A phenylalanine on a loop sits in the middle of this site on the target, a PqqD family protein from Bdellovibrionota, with methionine, valine and arginine side chains on the strands nearby. The binder is a 91-residue minibinder.

Target sequence: MTHYTIGSCAGGSIMSILDQNISLKEDLVARNNDDGTVVIMRMDESSLFYKIEGVSTEVWKGLNKGMSLKEIFAQIKTQYDVEDEQLLSDITKFIKDLESRELIAN

Starting binder sequence: NKLEELLKKLKKLMKLGAKYERGEEIDEEEFEKIYKEVVNLFNQLKDELKEYEEPFGGKPYFSIEYILNYKDIEELIKYERAIFEKRRKKQ

All structures and binding outcomes here are computed predictions, with no experiment behind them.

At the start, binder helix 1 lays Leu7, Leu10, Lys11 and Met14 against that phenylalanine, target Phe49. The binder's loop residue Leu68 and helix 3 residue Leu76 also touch it, while its Glu21 and Glu80 form salt bridges with target Arg31. Every substitution below is in the binder and is made on the running best, initially this starting design.

## Trial 1: position 64

The predicted binding outcome for p.Ile64Trp is a gain. In the binder's loop, Ile64 only grazes target Tyr50 and Arg101, whereas tryptophan rests against Arg101. A broad aromatic ring is a good partner for arginine, which plausibly explains the benefit. Trp64 is carried forward.

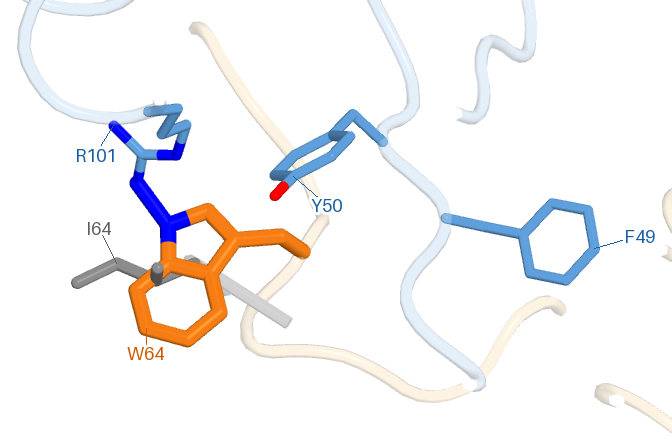
p.Ile64Trp with the old binder overlaid on the new pose, showing the old side chain in gray, the new in orange, and target Phe49, Tyr50 and Arg101 in blue. The close-ups each come from a single predicted structure, whose polar contacts are dashed; a bond that most other predictions lack is treated as absent in the text.

## Trial 2: positions 22 and 76

Should p.Arg22Tyr + p.Leu76Asp be made, recognition of the target is expected to deteriorate sharply. No reliable pose emerges, so only the old contacts offer clues. Binder Arg22 in helix 1 just brushes target Met43, but Leu76 sits against target Arg31, Val39 and Phe49. A carboxylate on that largely nonpolar patch is the likelier problem, though the pair is not separated.

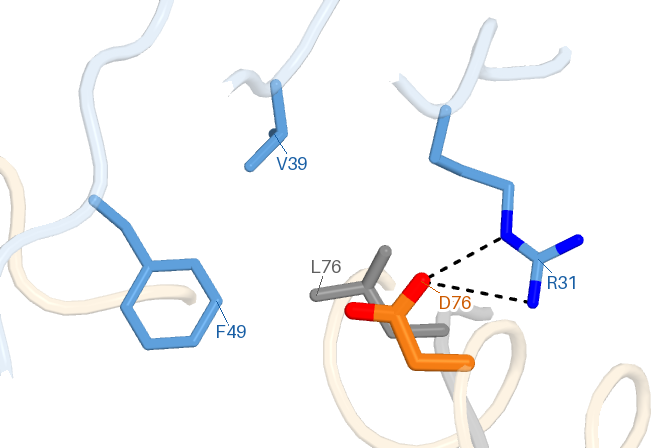
p.Leu76Asp with target Arg31, Val39 and Phe49.

## Trial 3: positions 75 and 79

The p.Glu75Ser + p.Tyr79Gln variant is predicted to bind more avidly than the running best. In helix 3, Glu75 hydrogen-bonds to the backbone of target Asp34 but also sits near its negative charge. Serine removes that like-charge pairing and hydrogen-bonds to target Asn33. Gln79 keeps the tyrosine's contact with target Arg31 and adds a hydrogen bond to the target's Asn32 backbone.

Elsewhere, binder Lys15 gains a salt bridge with target Glu45, and binder Asp72 loses its bond to Asn33. Either substitution could supply the benefit, and both are kept.

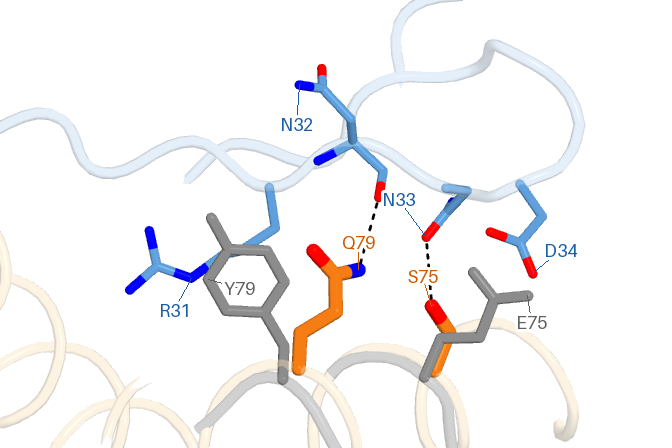
p.Glu75Ser + p.Tyr79Gln with target Arg31, Asn32, Asn33 and Asp34.

## Trial 4: position 18

Carrying p.Ala18Ser, the modelled complex appears about as stable as the running best. Both small side chains reach target Val29 from helix 1, suggesting there is room for a hydroxyl. Binder Lys15 loses its polar links to target Asp44 and Glu45 without evident cost. Ala18 stays.

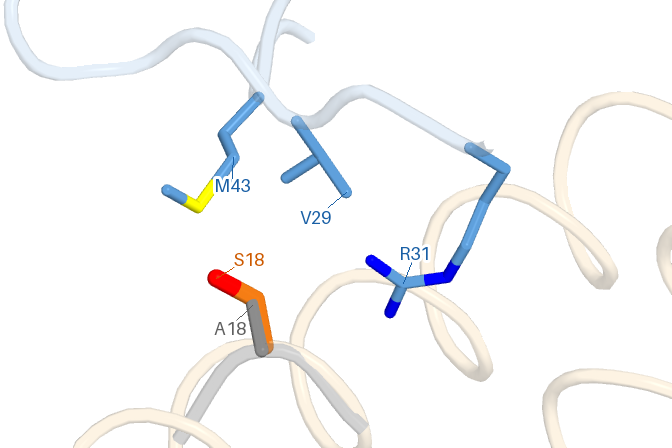
p.Ala18Ser with target Val29, Arg31 and Met43.

## Trial 5: position 8

Predicted interface quality for p.Lys8Tyr is roughly equal to that of the running best. This helix 1 lysine lies against target Ser46 and Ser47, while tyrosine meets target Glu45 instead. Binder Leu7 and Lys11 also give up some contact with those serines. It looks like an even trade, and Lys8 remains.

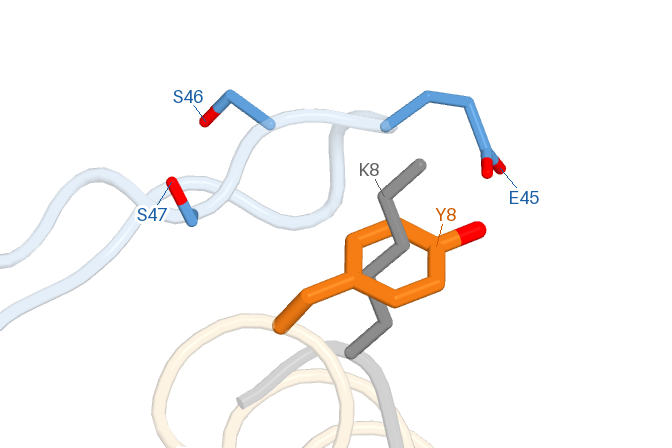
p.Lys8Tyr with target Glu45, Ser46 and Ser47.

## Trial 6: positions 4 and 80

With p.Glu4Thr + p.Glu80Lys in place, predicted engagement of the target is far worse than with the running best. The variant has no dependable pose. Glu4 in helix 1 scarcely reaches target Ser47, but Glu80 in helix 3 pairs with target Arg31. Lysine would turn that attraction into repulsion, making it the stronger suspect. Neither substitution is kept.

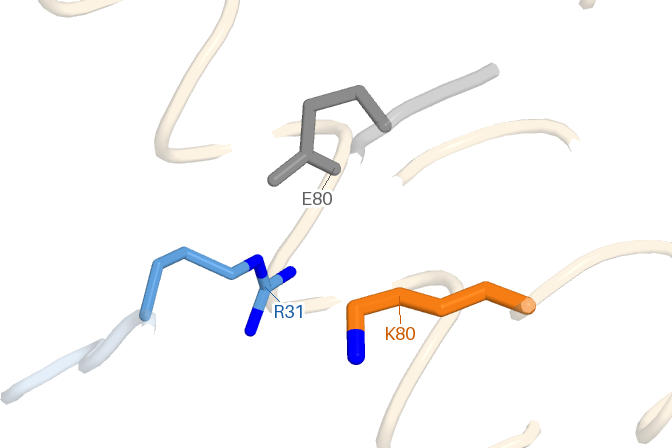
p.Glu80Lys with target Arg31, the variant overlaid on the earlier design's pose.

## Trial 7: positions 65 and 67

Against the running best, p.Glu65Gly + p.Ile67Gly comes out as a gain in predicted binding. In the binder's loop, Glu65 only skims target Phe49 and Ile67 has no lasting contact. The glycines are marginal too, with Gly65 near target Phe49 and Tyr50, and Gly67 near target Lys51. Binder Asp72 recovers its hydrogen bond to target Asn33, while binder Lys11 loses touch with target Ser47.

These contacts explain little. Glycine allows backbone angles that other residues disfavor, so the loop may simply settle more easily. Both substitutions go forward.

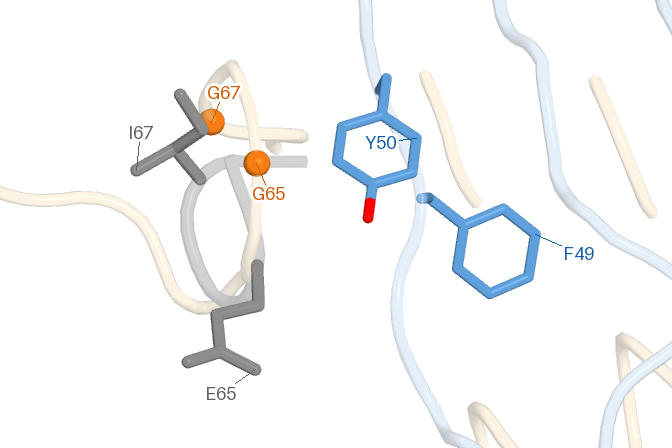
p.Glu65Gly + p.Ile67Gly with target Phe49 and Tyr50, the old binder overlaid on the new pose.

## Trial 8: position 61

If p.Tyr61Leu is made, recognition is predicted to continue essentially unaltered. Neither side chain at this loop position keeps in contact with the target, which fits the neutral result. Tyr61 stays.

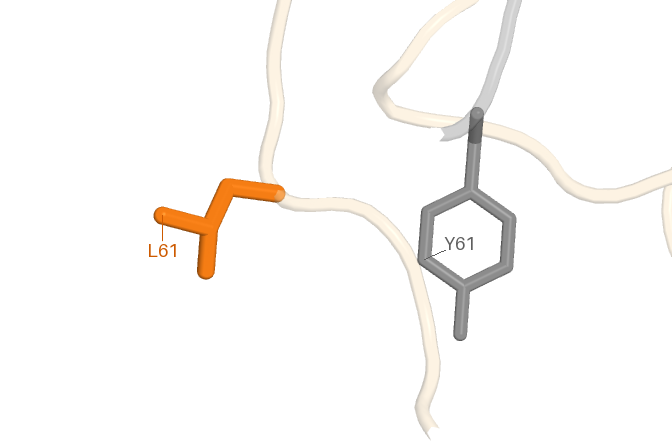
p.Tyr61Leu with the old binder overlaid on the new pose and no target residue near enough to draw.

## Trial 9: positions 4 and 80

The p.Glu4Asp + p.Glu80Asp variant is expected to bind less avidly than the running best. Asp4 turns a glancing contact with target Ser47 into a hydrogen bond, and Asp80 retains the salt bridge with target Arg31. However, the binder shifts, bringing its Tyr61 and Phe62 onto target Val55, and Phe62 onto target Ser56 as well. The shorter acids may reach their partners only from a less favorable pose, though the contacts do not establish that. Both glutamates remain.

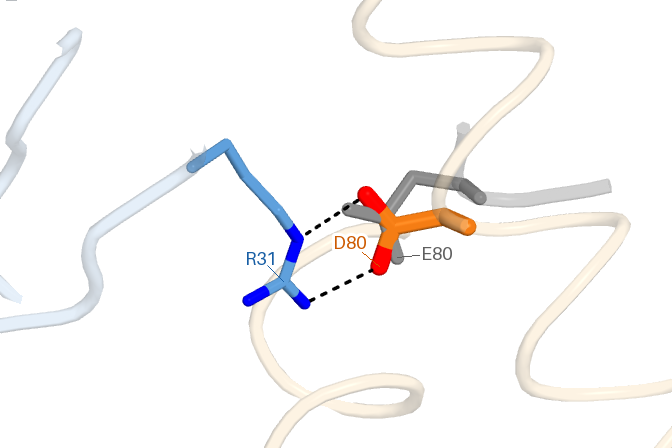
p.Glu80Asp with target Arg31.

## Trial 10: positions 66 and 80

Carrying p.Tyr66Glu + p.Glu80Lys, the modelled complex appears far less stable than the running best. The binder cannot be placed with confidence, and the pair is dropped. Its loop loses the ring that lies on target Tyr50, and helix 3 again reverses the charge facing target Arg31. Lys80 is shared with the large loss in trial 6, which strengthens the suspicion without clearing Glu66.

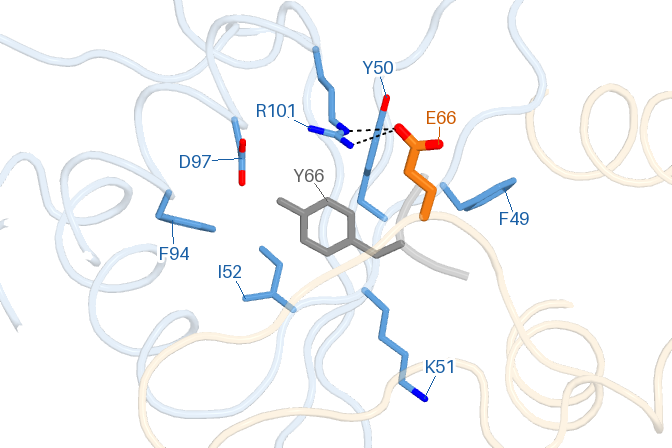
p.Tyr66Glu with nearby target residues, including Phe49, Tyr50, Lys51 and Arg101.

## Trial 11: positions 75 and 76

For p.Ser75Asp + p.Leu76Ala, the computed interface is worse than that of the running best. Asp75 lacks the serine's hydrogen bond to target Asn33, and Ala76 gives up the leucine's packing against target Arg31, Val39 and Phe49. Binder Trp64 picks up target Tyr50, evidently without compensating. Together with trial 2, this suggests position 76 needs nonpolar bulk, although it never changes alone. Ser75 and Leu76 stay.

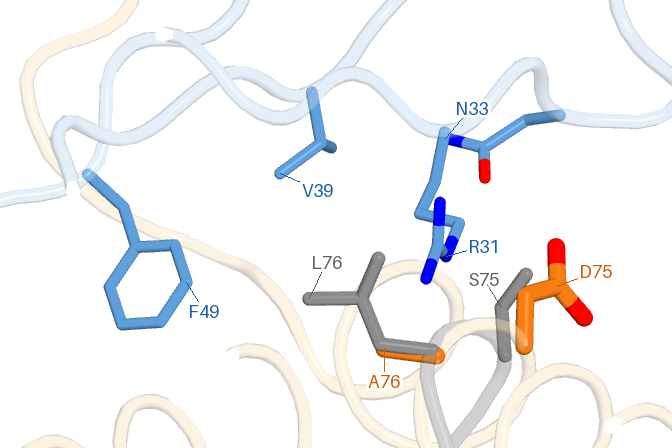
p.Ser75Asp + p.Leu76Ala with target Arg31, Asn33, Val39 and Phe49.

## Trial 12: positions 66 and 68

With p.Tyr66Phe + p.Leu68Gln in place, the binder is predicted to engage the target far worse than the running best does. Tyr66 normally rests on target Tyr50, and Leu68 on target Val39 and Phe49, but neither replacement in the loop holds a stable contact. Offering a polar amide to a hydrophobic patch seems more disruptive than removing a hydroxyl, though both could contribute. Neither is kept.

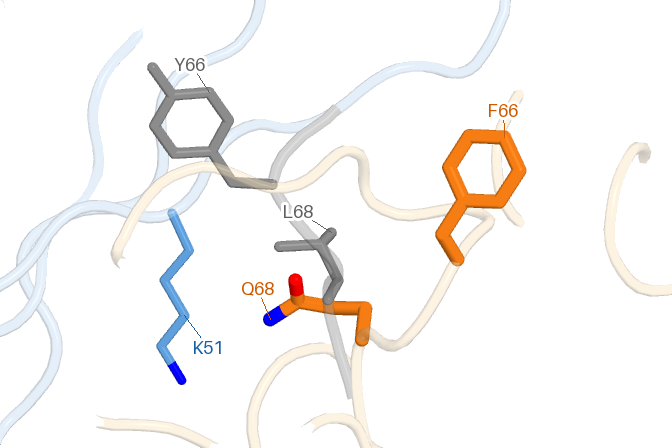
p.Tyr66Phe + p.Leu68Gln with target Lys51, the old binder overlaid on the new pose.

## Trial 13: positions 18 and 79

The predicted binding outcome for p.Ala18Leu + p.Gln79Leu is a large loss relative to the running best. There is no trustworthy pose to inspect. Leu18 may crowd target Val29, where alanine and serine both fit, and Leu79 cannot reproduce the glutamine's hydrogen bond to the target's Asn32 backbone. Either might be responsible, and both are discarded.

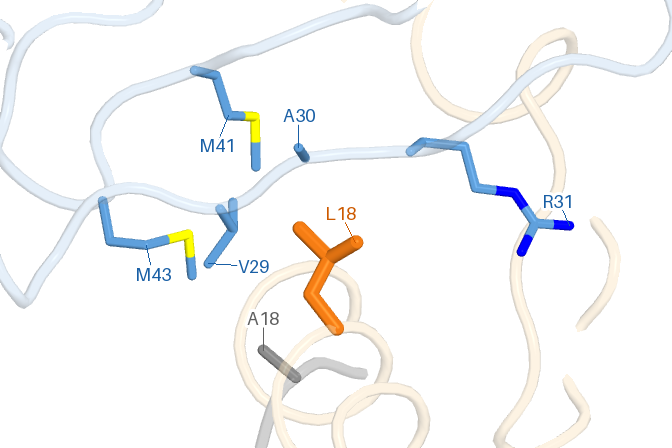
p.Ala18Leu with target Val29, Ala30, Arg31, Met41 and Met43.

## Trial 14: positions 7 and 79

Should p.Leu7Phe + p.Gln79His be made, recognition is predicted to deteriorate. Phe7 in helix 1 keeps target Phe49 but loses target Ser47. His79 stays against target Arg31 without the bond to target Asn32. Binder Leu76 also comes away from Phe49, while binder Phe62 and Trp64 reach target Ser56 and Tyr50, respectively. The new contacts seem a poor exchange for the old, and the running best stands.

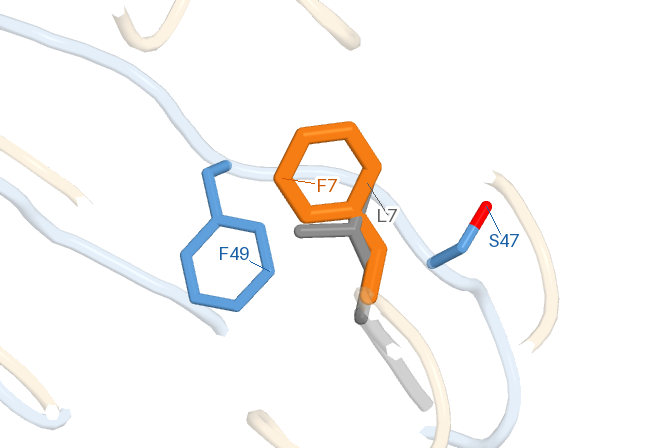
p.Leu7Phe with target Ser47 and Phe49.

## Trial 15: position 11

The p.Lys11Val variant is predicted to bind less avidly than the running best. Valine preserves the packing against target Met41, Ser46 and Phe49. What goes is the lysine's polar network: a salt bridge with target Asp44, and hydrogen bonds to target Ser46 and the backbone of target Arg42 and Leu48.

The pose also moves, with binder Leu7 leaving target Ser47 and Phe49, and binder Ala18 and Lys19 meeting target Met43. Since this substitution stands alone, it is good evidence that the lysine's charged tip helps anchor helix 1 to the target's loop. Lys11 stays.

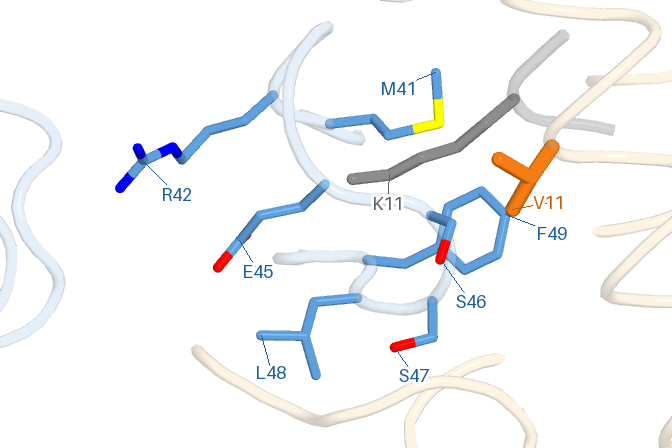
p.Lys11Val with target Met41, Arg42 and Glu45 through Phe49.

## Trial 16: positions 4 and 7

Carrying p.Glu4Gln + p.Leu7Met, the computed complex appears about as stable as the running best. Gln4, like glutamate, only brushes target Ser47. Met7 loses that serine but still covers target Phe49, as a flexible hydrophobic chain reasonably might. Added contacts elsewhere, including binder Ile83 on target Arg31, bring no net benefit, and the pair is not adopted.

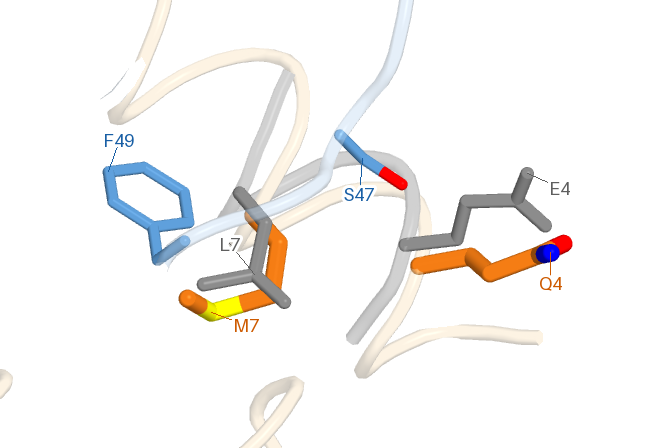
p.Glu4Gln + p.Leu7Met with target Ser47 and Phe49.

## Trial 17: position 66

Predicted interface quality for p.Tyr66Ile is about level with the running best. Isoleucine gives up the loop's packing against target Tyr50 and merely grazes target Phe49. The ring therefore seems dispensable, which points further toward binder Lys80 and Gln68 as the trouble in trials 10 and 12. Tyr66 remains.

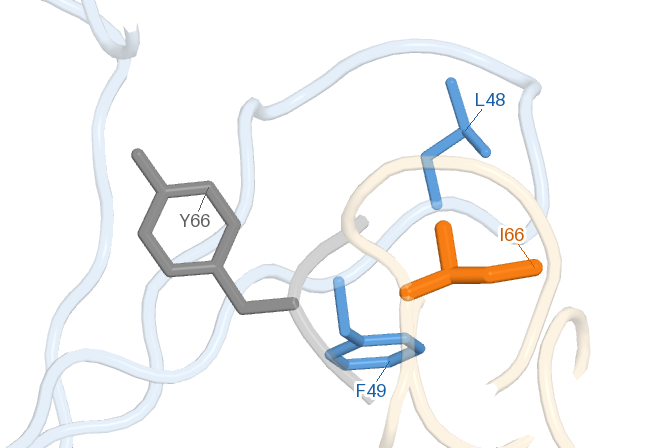
p.Tyr66Ile with target Leu48 and Phe49, the old binder overlaid on the new pose.

## What the predictions favor

The overall best is the design from trial 7, carrying p.Ile64Trp + p.Glu65Gly + p.Ile67Gly + p.Glu75Ser + p.Tyr79Gln. Its predicted binding is far better than that of the start, and its interface is modelled with confidence.

Final binder sequence: NKLEELLKKLKKLMKLGAKYERGEEIDEEEFEKIYKEVVNLFNQLKDELKEYEEPFGGKPYFSWGYGLNYKDIESLIKQERAIFEKRRKKQ

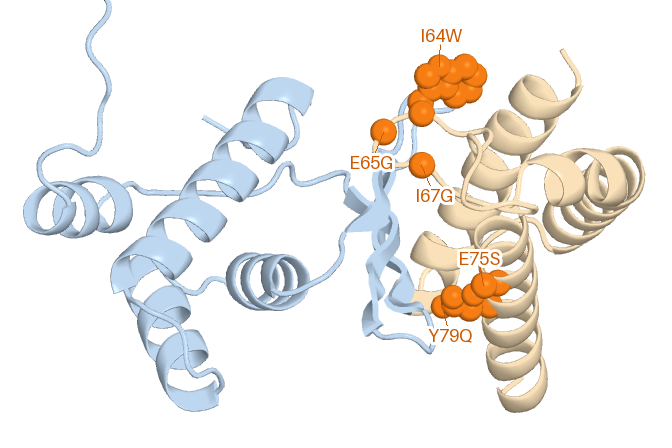
The whole final complex, with the target in pale blue, the binder in pale orange, and side chains that differ from the start as orange spheres.

The predictions favor a hydrophobic cover over target Phe49, Val39 and Met41, supplied by binder Leu7, Leu10, Met14, Leu68 and Leu76. Around it, they favor binder Lys11 reaching into the target's loop and Glu80 facing target Arg31. Binder Glu21 and Asp72 add salt bridges with target Arg31 and Lys51, though they, like Leu10 and Met14, are never varied.

Along the target's Asn32 to Asp34 stretch, the preferred binder pair is the neutral, hydrogen-bonding Ser75 and Gln79. The binder's loop does best with Trp64 against target Arg101 and glycines at 65 and 67, while positions 8, 61 and 66 show some latitude.

In the binder, the predictions argue against losing the charged tip of Lys11. Less certainly, because the evidence comes from paired substitutions, they also disfavor a reversed charge or shorter acid at 80, a polar residue at 68, a small or charged one at 76, bulk at 18, and giving up the glutamine's hydrogen bond at 79.